# Mutating a minibinder against a TNase-like domain-containing protein

The target is a TNase-like domain-containing protein from Hyphomicrobiales.

Target sequence: MKERMTMRLATIALLAACATAPAAAYDDVPDEIAGRASVIDGDTIEIRGVRIRIGGIDAPESDQTCSRAEGVYLCGNLSAAHLDRLLAGRTVVCRGHDRSYDRIVAACTVAGVDVGSAQVSAGWALDYVRYSKGRYAAAEAEARRAKAGIWQGEFVEPEAWRRARKSERRSR

Starting minibinder: KEKENLLKELLKWAKKYKDEELIKDIEKFVKKIKEKSFEEIVEQAGGNPKLLKKYFKSLFIFALVKYKRRKKKKKQ

This is the structural model for those sequences.
């Protein structure tokens, strides 16, 4: 029974993410969830069966490429790999209020470090200003100045990538 | 051999759009990829040869987004 849930996590997450912009928090949600995390992509993890979107950031899609001096590369894979190294099998603590089915939008920490800030400052996610209200703007500016992560070359914003992928499917 | 087949698919996808600028951009990617060894291309695909098809499909999407942005600017 649970195999269908696992196999379609990416598909359902895409549909749910489109419909539920993470703009609000509810005071009545459990304050936090903690545990070892599995990395889904560069801004999404799972702790004890609960899927968690790291609030305020937007990482390259899992199928996304970017460019650098050596050529075009799979920046979505590298973003997810960076997140996995950052968590390093340690206990991750996430606090969040927006909940839909088995997904929440949360701020997460590992060893006292804000995961969103670390991911953005390393250049493996963008400040998602619409939700973050600029919380990660300084981290993003630092990544840009240092040419870290995706800032080492050219990239397409993840939203534009999602749109182009949809448009390419239609023109087939 | 897989490399050559994927390069042909990349060009085939670009030609469906019938736009010379997009085809030229894709031809530039093809030229750069032909200059690289198989091992170098696998490394760019994340170090896993099973990701090569995904990598080539993503090259096309990357080029398509850049092309659409150029078309939008030229219509202004």
């Amino acid at each position: 029974m649970k195999e269908r849930m696992t196999m379609r996590l990416a598909t359902i997450a895409l549909l749910a993410a489109c419909a539920t912009a993470p703009a609000a928090a509810y005071d009545d949600v459990p304050d936090e969830i903690a545990g070892r995390a599995s990395v889904i992509d560069g801004d999404t993890i799972e702790i004890r069966g609960v899927r968690i979107r790291i609030g305020g950031i937007d990482a390259p899609e899992s199928d996304q490429t970017c460019s650098r001096a050596e050529g075009v590369y799979l920046c979505g894979n590298l973003s997810a790999a960076h997140l996995d190294r950052l968590l390093a099998g340690r206990t991750v603590v996430c606090r969040g209020h927006d909940r839909s089915y088995d997904r929440i939008v949360a701020a997460c920490t590992v060893a006292g470090v804000d995961v969103g800030s670390a991911q953005v400052s390393a250049g493996w996610a963008l400040d998602y200003v619409r939700y973050s209200k600029g919380r990660y703007a300084a981290a993003e500016a630092e990544a840009r100045r240092a040419k870290a992560g995706i800032w080492q070359g050219e990239f397409v914003e993840p939203e534009a990538w999602r749109r182009a992928r949809k448009s390419e499917r239609r023109s087939r | 051999k897989e490399k050559e087949n994927l390069l042909k698919e990349l060009l085939k996808w670009a030609k469906k759009y019938k736009d010379e600028e997009l085809i030229k951009d894709i031809e530039k990617f093809v030229k750069k990829i032909k200059e690289k060894s198989f091992e170098e291309i696998v490394e760019q695909a994340g170090g896993n040869p099973k990701l090569l098809k995904k990598y080539f499909k993503s090259l096309f999407i990357f080029a398509l987004v850049k092309y659409k942005r150029r078309k939008k600017k030229k219509k202004q």

All structures and binding outcomes described here are computational predictions, and none was measured experimentally.

## 1. Ile61Met

Ile61Met, in the binder's fourth helix, left the modelled likelihood of binding about the same. Neither version could be placed on the target with confidence, so there were no contacts to compare. The starting design remained the template, meaning the best design so far and the basis for the next step.

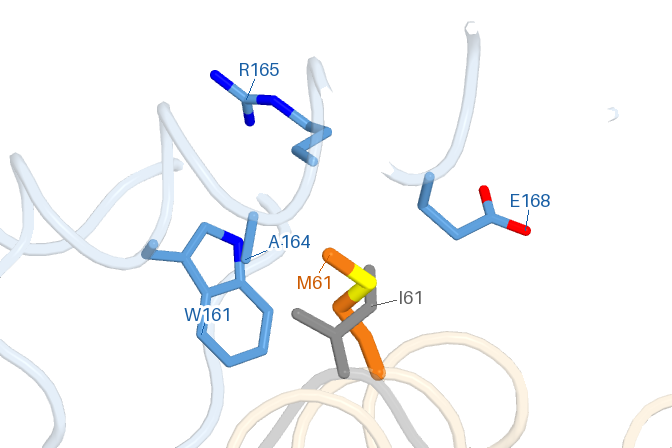
Ile61Met near target Trp161, Ala164, Arg165 and Glu168, with the old side chain in gray, the new one in orange and the target's residues in blue. Each close-up shows one of several predicted models, with close polar atoms joined by dashes; the discussion ignores those that don't recur across predictions.

## 2. Phe62Tyr

Phe62Tyr, one position further along, made the design more likely to bind, by the model. A credible complex now emerged, with binder Tyr62 resting against target Val156, in a loop, and Trp161, in a helix. Tyrosine keeps the aromatic ring and adds a hydroxyl, which may suit a partly exposed site, although no hydrogen bond appeared to account for the gain. This variant became the template.

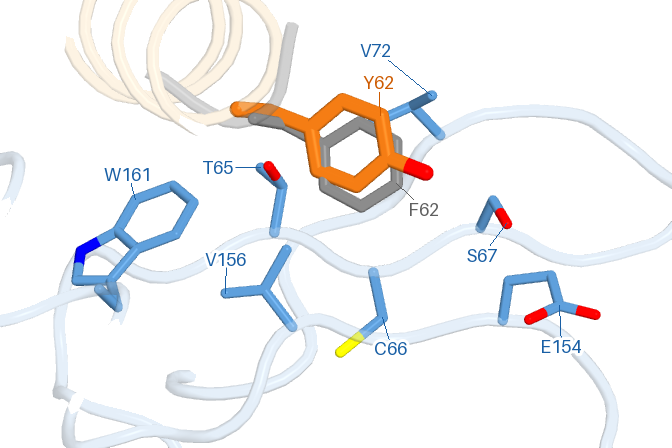
Phe62Tyr with target residues including Thr65, Cys66, Val156 and Trp161.

## 3. Gln44Trp/Leu59Asn

With Gln44Trp/Leu59Asn, predicted binding became far less likely. In the template, Gln44 of the binder's third helix had lain along target Glu70, Gly71 and Val72, hydrogen bonding to the Glu70 backbone and making a backbone-to-backbone bond with Leu74. Binder Leu59, in the fourth helix, had covered target Val72.

The variant had no reliable placement and was dropped. A bulky indole at 44 or a polar amide at 59 could each have disturbed the fit around Val72, but this step could not separate them.

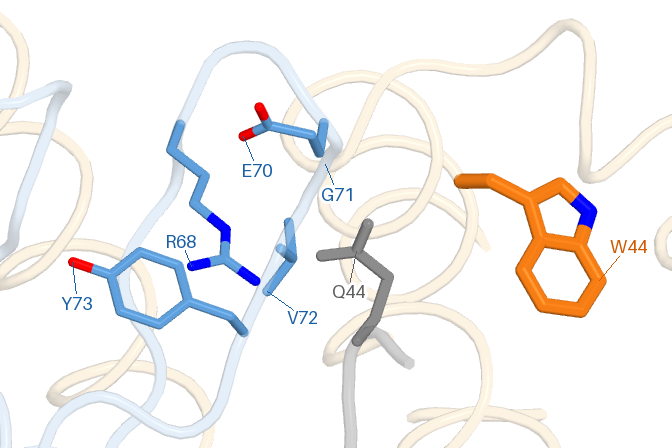
Gln44Trp overlaid on the template's pose, beside target Glu70, Gly71, Val72 and Tyr73.

## 4. Leu59Tyr

The model rated Leu59Tyr less likely to bind. Binder Leu59 had made a simple hydrophobic contact with Val72, on a target strand, and with tyrosine there the complex could no longer be modelled confidently. A long, rigid ring with a polar tip probably fitted that spot less well than a compact aliphatic group. Leucine stayed.

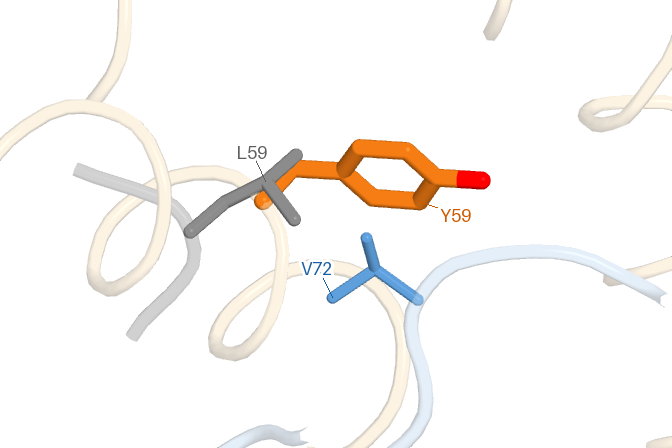
Leu59Tyr laid onto the template's pose, next to target Val72.

## 5. Gln44Lys/Phe60Tyr

Gln44Lys/Phe60Tyr sharply lowered the computed chance of binding. Binder Gln44 had bonded to the target's Glu70 loop, while Phe60, in the fourth helix, had leaned against target Glu168. The pair added a charge at one site and a hydroxyl at the other, and left the binding position uncertain. Neither mutation could be blamed individually, and both were discarded.

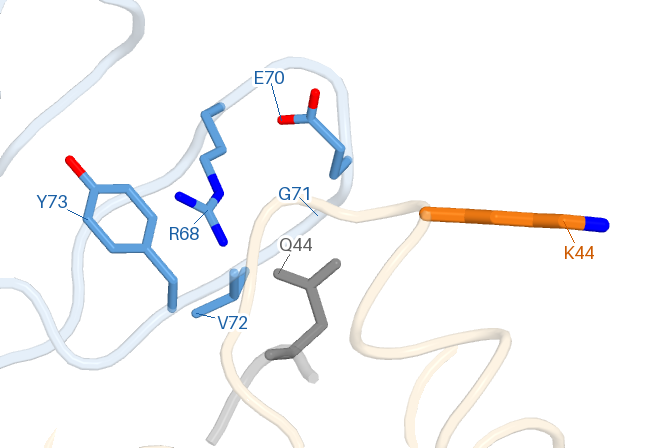
Gln44Lys superimposed on the template's pose, with target Arg68, Glu70, Gly71, Val72 and Tyr73.

## 6. Leu59Pro

Leu59Pro was far less likely to bind, by the model. No dependable complex remained to replace the one in which binder Leu59 met target Val72. Proline has less reach than leucine and lacks the backbone NH needed for helical hydrogen bonding, so it may have both removed the contact and distorted the fourth helix. The template was unchanged.

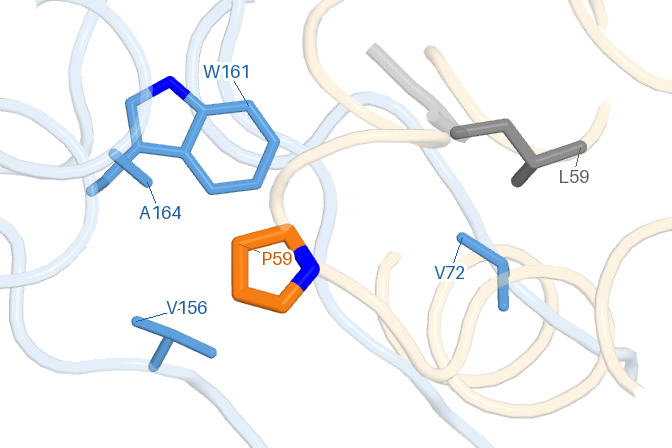
Leu59Pro placed on the template's pose, with target Val72, Val156, Trp161 and Ala164.

## 7. Trp13Arg/Lys68Leu

Trp13Arg/Lys68Leu raised the predicted likelihood of binding. Trp13, in the binder's first helix, had made no consistent contact, whereas Arg13 formed a salt bridge with target Glu168, despite lying near the positive charge of target Arg172. In the fourth helix, Lys68 had hydrogen bonded to target Ser167, and Leu68 had no steady partner at this stage.

Elsewhere, binder Tyr62 exchanged target Val156 for Cys66, and binder Val65 settled against target Trp161 and Ala164. The salt bridge was a plausible source of the gain, but the two mutations were not tested apart. Both entered the template.

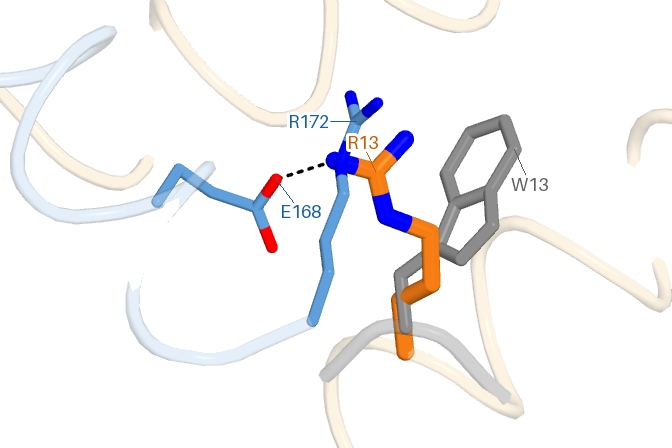
Trp13Arg with target Glu168 and Arg172.

## 8. Leu59Gln

Binding looked far less likely to the model after Leu59Gln. Glutamine is close to leucine in size, but it offered a polar amide where binder Leu59 had given target Val72 a hydrocarbon surface, and the pose became unreliable. Together with the tyrosine and proline results, this suggested that position 59 needed a moderately sized, nonpolar residue compatible with a helix. Leu59 was retained.

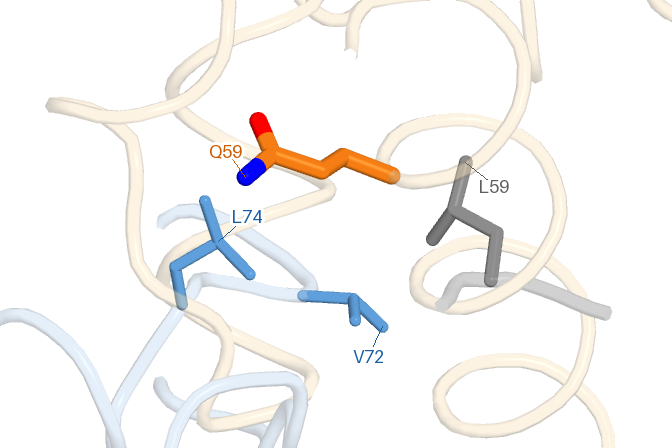
Leu59Gln overlaid on the template's pose, near target Val72 and Leu74.

## 9. Gln44Leu

Gln44Leu made the design far more likely to bind, by the model. Binder Leu44 gave up glutamine's hydrogen bond to the target Glu70 backbone but lay against the whole stretch from Glu70 to Tyr73, and the backbone-to-backbone bond with target Leu74 survived. Binder Tyr62 also gained a contact with target Thr65.

The side-chain hydrogen bond was evidently dispensable. A nonpolar group probably suited the surface around target Val72 and Tyr73 better than an amide, which is costly to strip of water. Leu44 was carried forward.

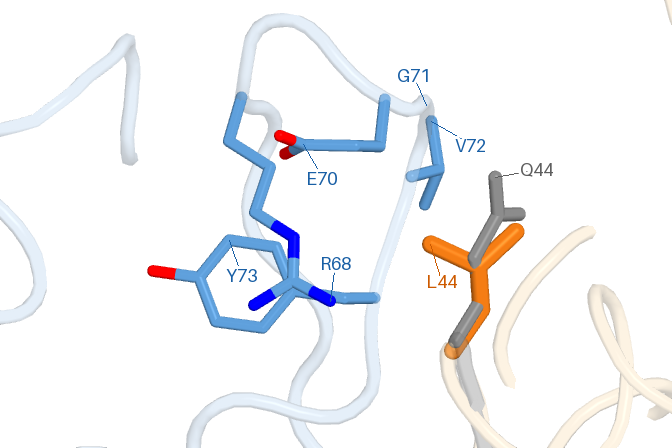
Gln44Leu beside target Glu70, Gly71, Val72 and Tyr73.

## 10. Leu51Asn

Leu51Asn made no real difference to the modelled chance of binding. Leu51, early in the binder's fourth helix, had rested on target Leu74, whereas the smaller, polar asparagine only grazed Leu74 and Asn77. This hydrophobic contact therefore seemed much less important than the one at binder position 59. The template kept Leu51.

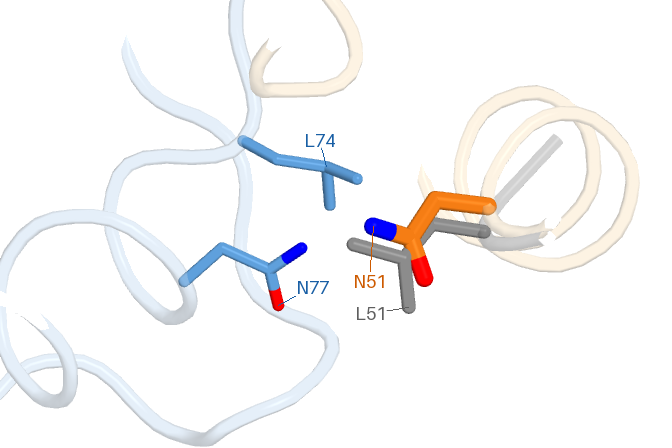
Leu51Asn with target Leu74 and Asn77.

## 11. Arg13Glu

The charge reversal Arg13Glu left the design less likely to bind in the prediction. Binder Arg13 had formed a salt bridge with target Glu168, hydrogen bonded to its backbone, and lain against both it and Arg172. Glu13 paired with Arg172 instead, while placing its negative charge near Glu168. The hydrogen bond from binder Tyr17 to target Ser171 also disappeared.

Each residue thus had one attractive and one repulsive neighbor. Arginine's longer reach and extra contacts may have decided the matter, and it was kept.

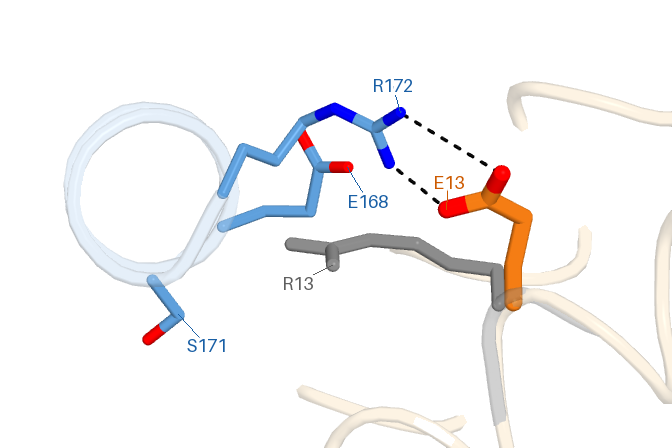
Arg13Glu with target Glu168, Ser171 and Arg172.

## 12. Ser58Gly

Ser58Gly brought a large rise in the computed likelihood of binding. Ser58, in the binder's fourth helix, had hydrogen bonded to the backbone of target Asp63 and touched Trp161. Gly58 instead made a hydrogen bond through its own backbone to target Thr65. Binder Leu44, Tyr62 and Arg69 lost contacts with target Gly71, Val72 and Val156, respectively.

Glycine usually costs a helix some stability, but removing the side chain here probably let the helix sit closer to the target's Thr65 strand. The variant became the new template.

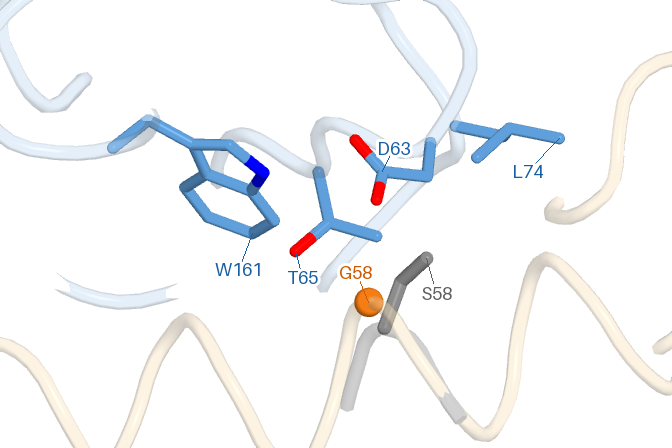
Ser58Gly among target Asp63, Thr65, Leu74 and Trp161.

## 13. Arg69Glu

After Arg69Glu, the design was about as likely to bind as before, by the model. Arg69, late in the binder's fourth helix, had only brushed target Ala160, and Glu69 found no lasting partner. Binder Leu44 picked up target Gly71 and binder Val65 picked up Ala160, without evident benefit. Tolerance of either charge suggested a position at the margin of the interface. The mutation was not adopted.

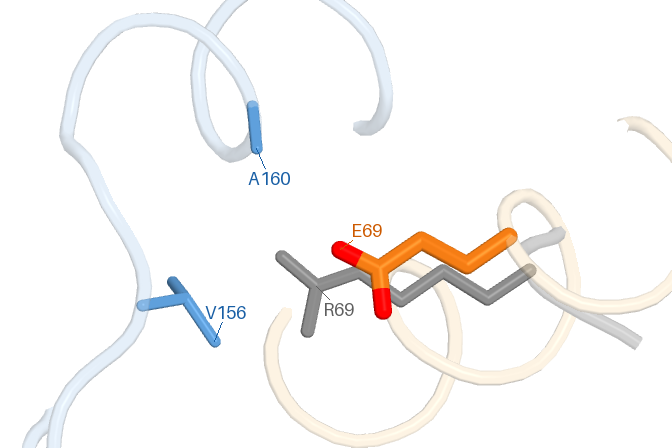
Arg69Glu near target Val156 and Ala160.

## 14. Gly58Leu

The model judged Gly58Leu far less likely to bind. Binder Gly58 had approached target Thr65 closely enough for a backbone hydrogen bond, and with leucine no trustworthy pose was found. Glycine had outperformed serine and now leucine, which pointed to a lack of room between the binder helix and the target. Gly58 remained.

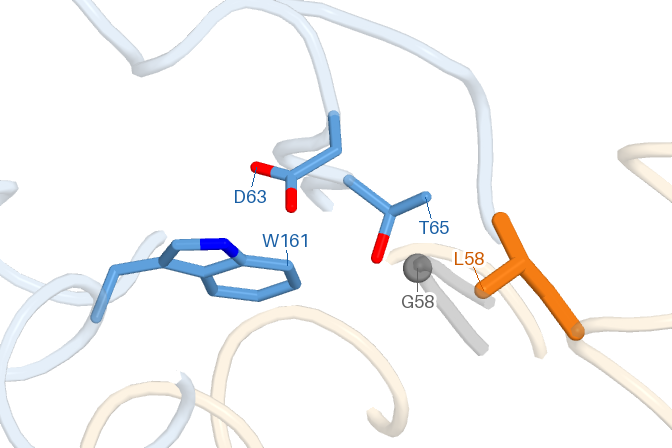
Gly58Leu laid onto the template's pose, with target Asp63, Thr65 and Trp161.

## 15. Ile61Gln

Ile61Gln reduced the predicted chance of binding. Both isoleucine and glutamine at this binder position lay against target Trp161 and Arg165, but the surrounding contacts shifted. Binder Leu51 lost target Asn77, and binder Tyr55 and Tyr62 both lost target Thr65. New contacts from binder Leu44 to target Gly71 and binder Val65 to target Ala164, plus a salt bridge from binder Lys66 to target Glu154, did not compensate.

A nonpolar side chain probably suited the Trp161 ring better. The neutral result with methionine was compatible with that, though it came from a design with no settled pose. Isoleucine was kept.

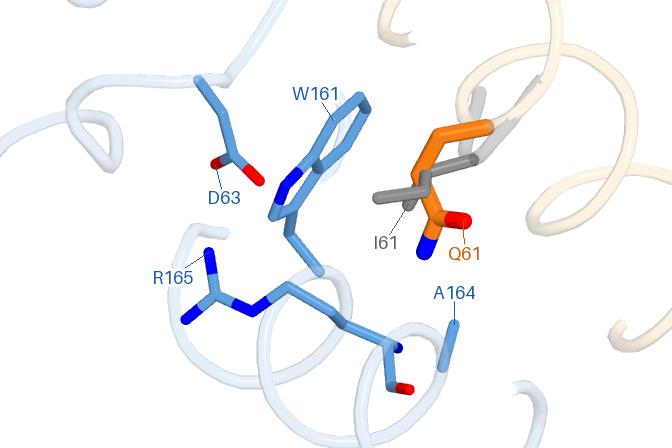
Ile61Gln with target Asp63, Trp161, Ala164 and Arg165.

## 16. Arg13Val

Arg13Val was less likely to bind, according to the model. The short, neutral valine gave up binder Arg13's salt bridge to target Glu168 and only skimmed Arg172, while binder Leu44 regained target Gly71. Relief from the repulsion with Arg172 apparently did not repay the lost ion pair. As with glutamate, the result favored a long, positive side chain, and Arg13 stayed.

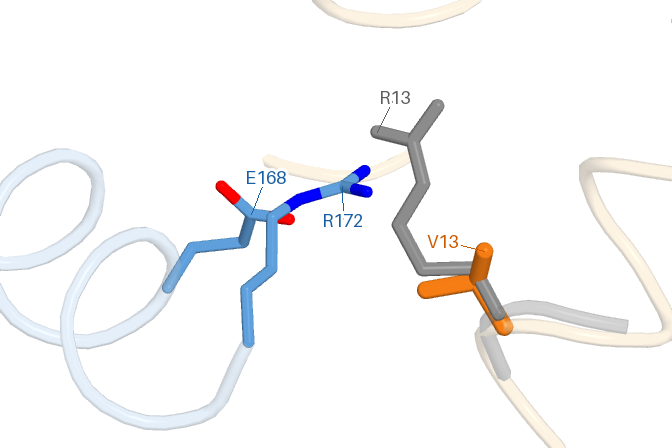
Arg13Val beside target Glu168 and Arg172.

## The resulting design

The best design carried Trp13Arg/Gln44Leu/Ser58Gly/Phe62Tyr/Lys68Leu. By the model, it was far more likely to bind than the starting design, and its interface was predicted with confidence.

Final sequence: KEKENLLKELLKRAKKYKDEELIKDIEKFVKKIKEKSFEEIVELAGGNPKLLKKYFKGLFIYALVKYLRRKKKKKQ

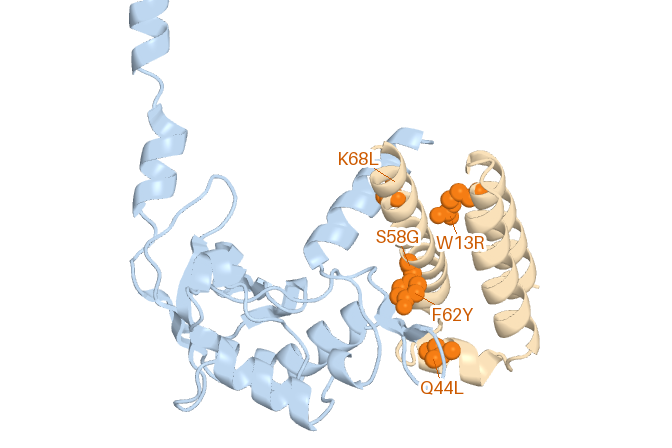
The whole final complex, with the target in pale blue, the binder in pale orange and the side chains that differ from the start as orange spheres.

## What the predictions favored for this target

The modelled interface joined two target surfaces, both reached by the binder's fourth helix. The first comprised the strands holding Thr65 and Val72 to Leu74, with their adjoining loops. Here the predictions favored leucine at binder positions 44 and 59, and glycine at 58, where the backbone bonded to the target. Binder Phe29 and Tyr55 also covered target Val72, and binder Lys57 paired with target Asp63, though these three were never varied.

The second surface ran from target Trp161 to Arg172 and was mostly helical. It favored nonpolar isoleucine at binder position 61, tyrosine at 62 bridging Trp161 and the Thr65 strand, and arginine at 13 paired with Glu168. Binder Phe60, Leu64 and Leu68 also lay along this helix, and Tyr17 hydrogen bonded to target Ser171, but their individual contributions were not established.

The predictions argued against bulk at binder position 58, against a polar residue, tyrosine or proline at 59, against glutamine at 44 or 61, and against an acidic or short nonpolar residue at 13. Tryptophan and lysine at 44 fared badly only alongside other mutations, so they remained unresolved. Positions 51 and 69 each tolerated the one substitution tried and appeared to leave the most freedom.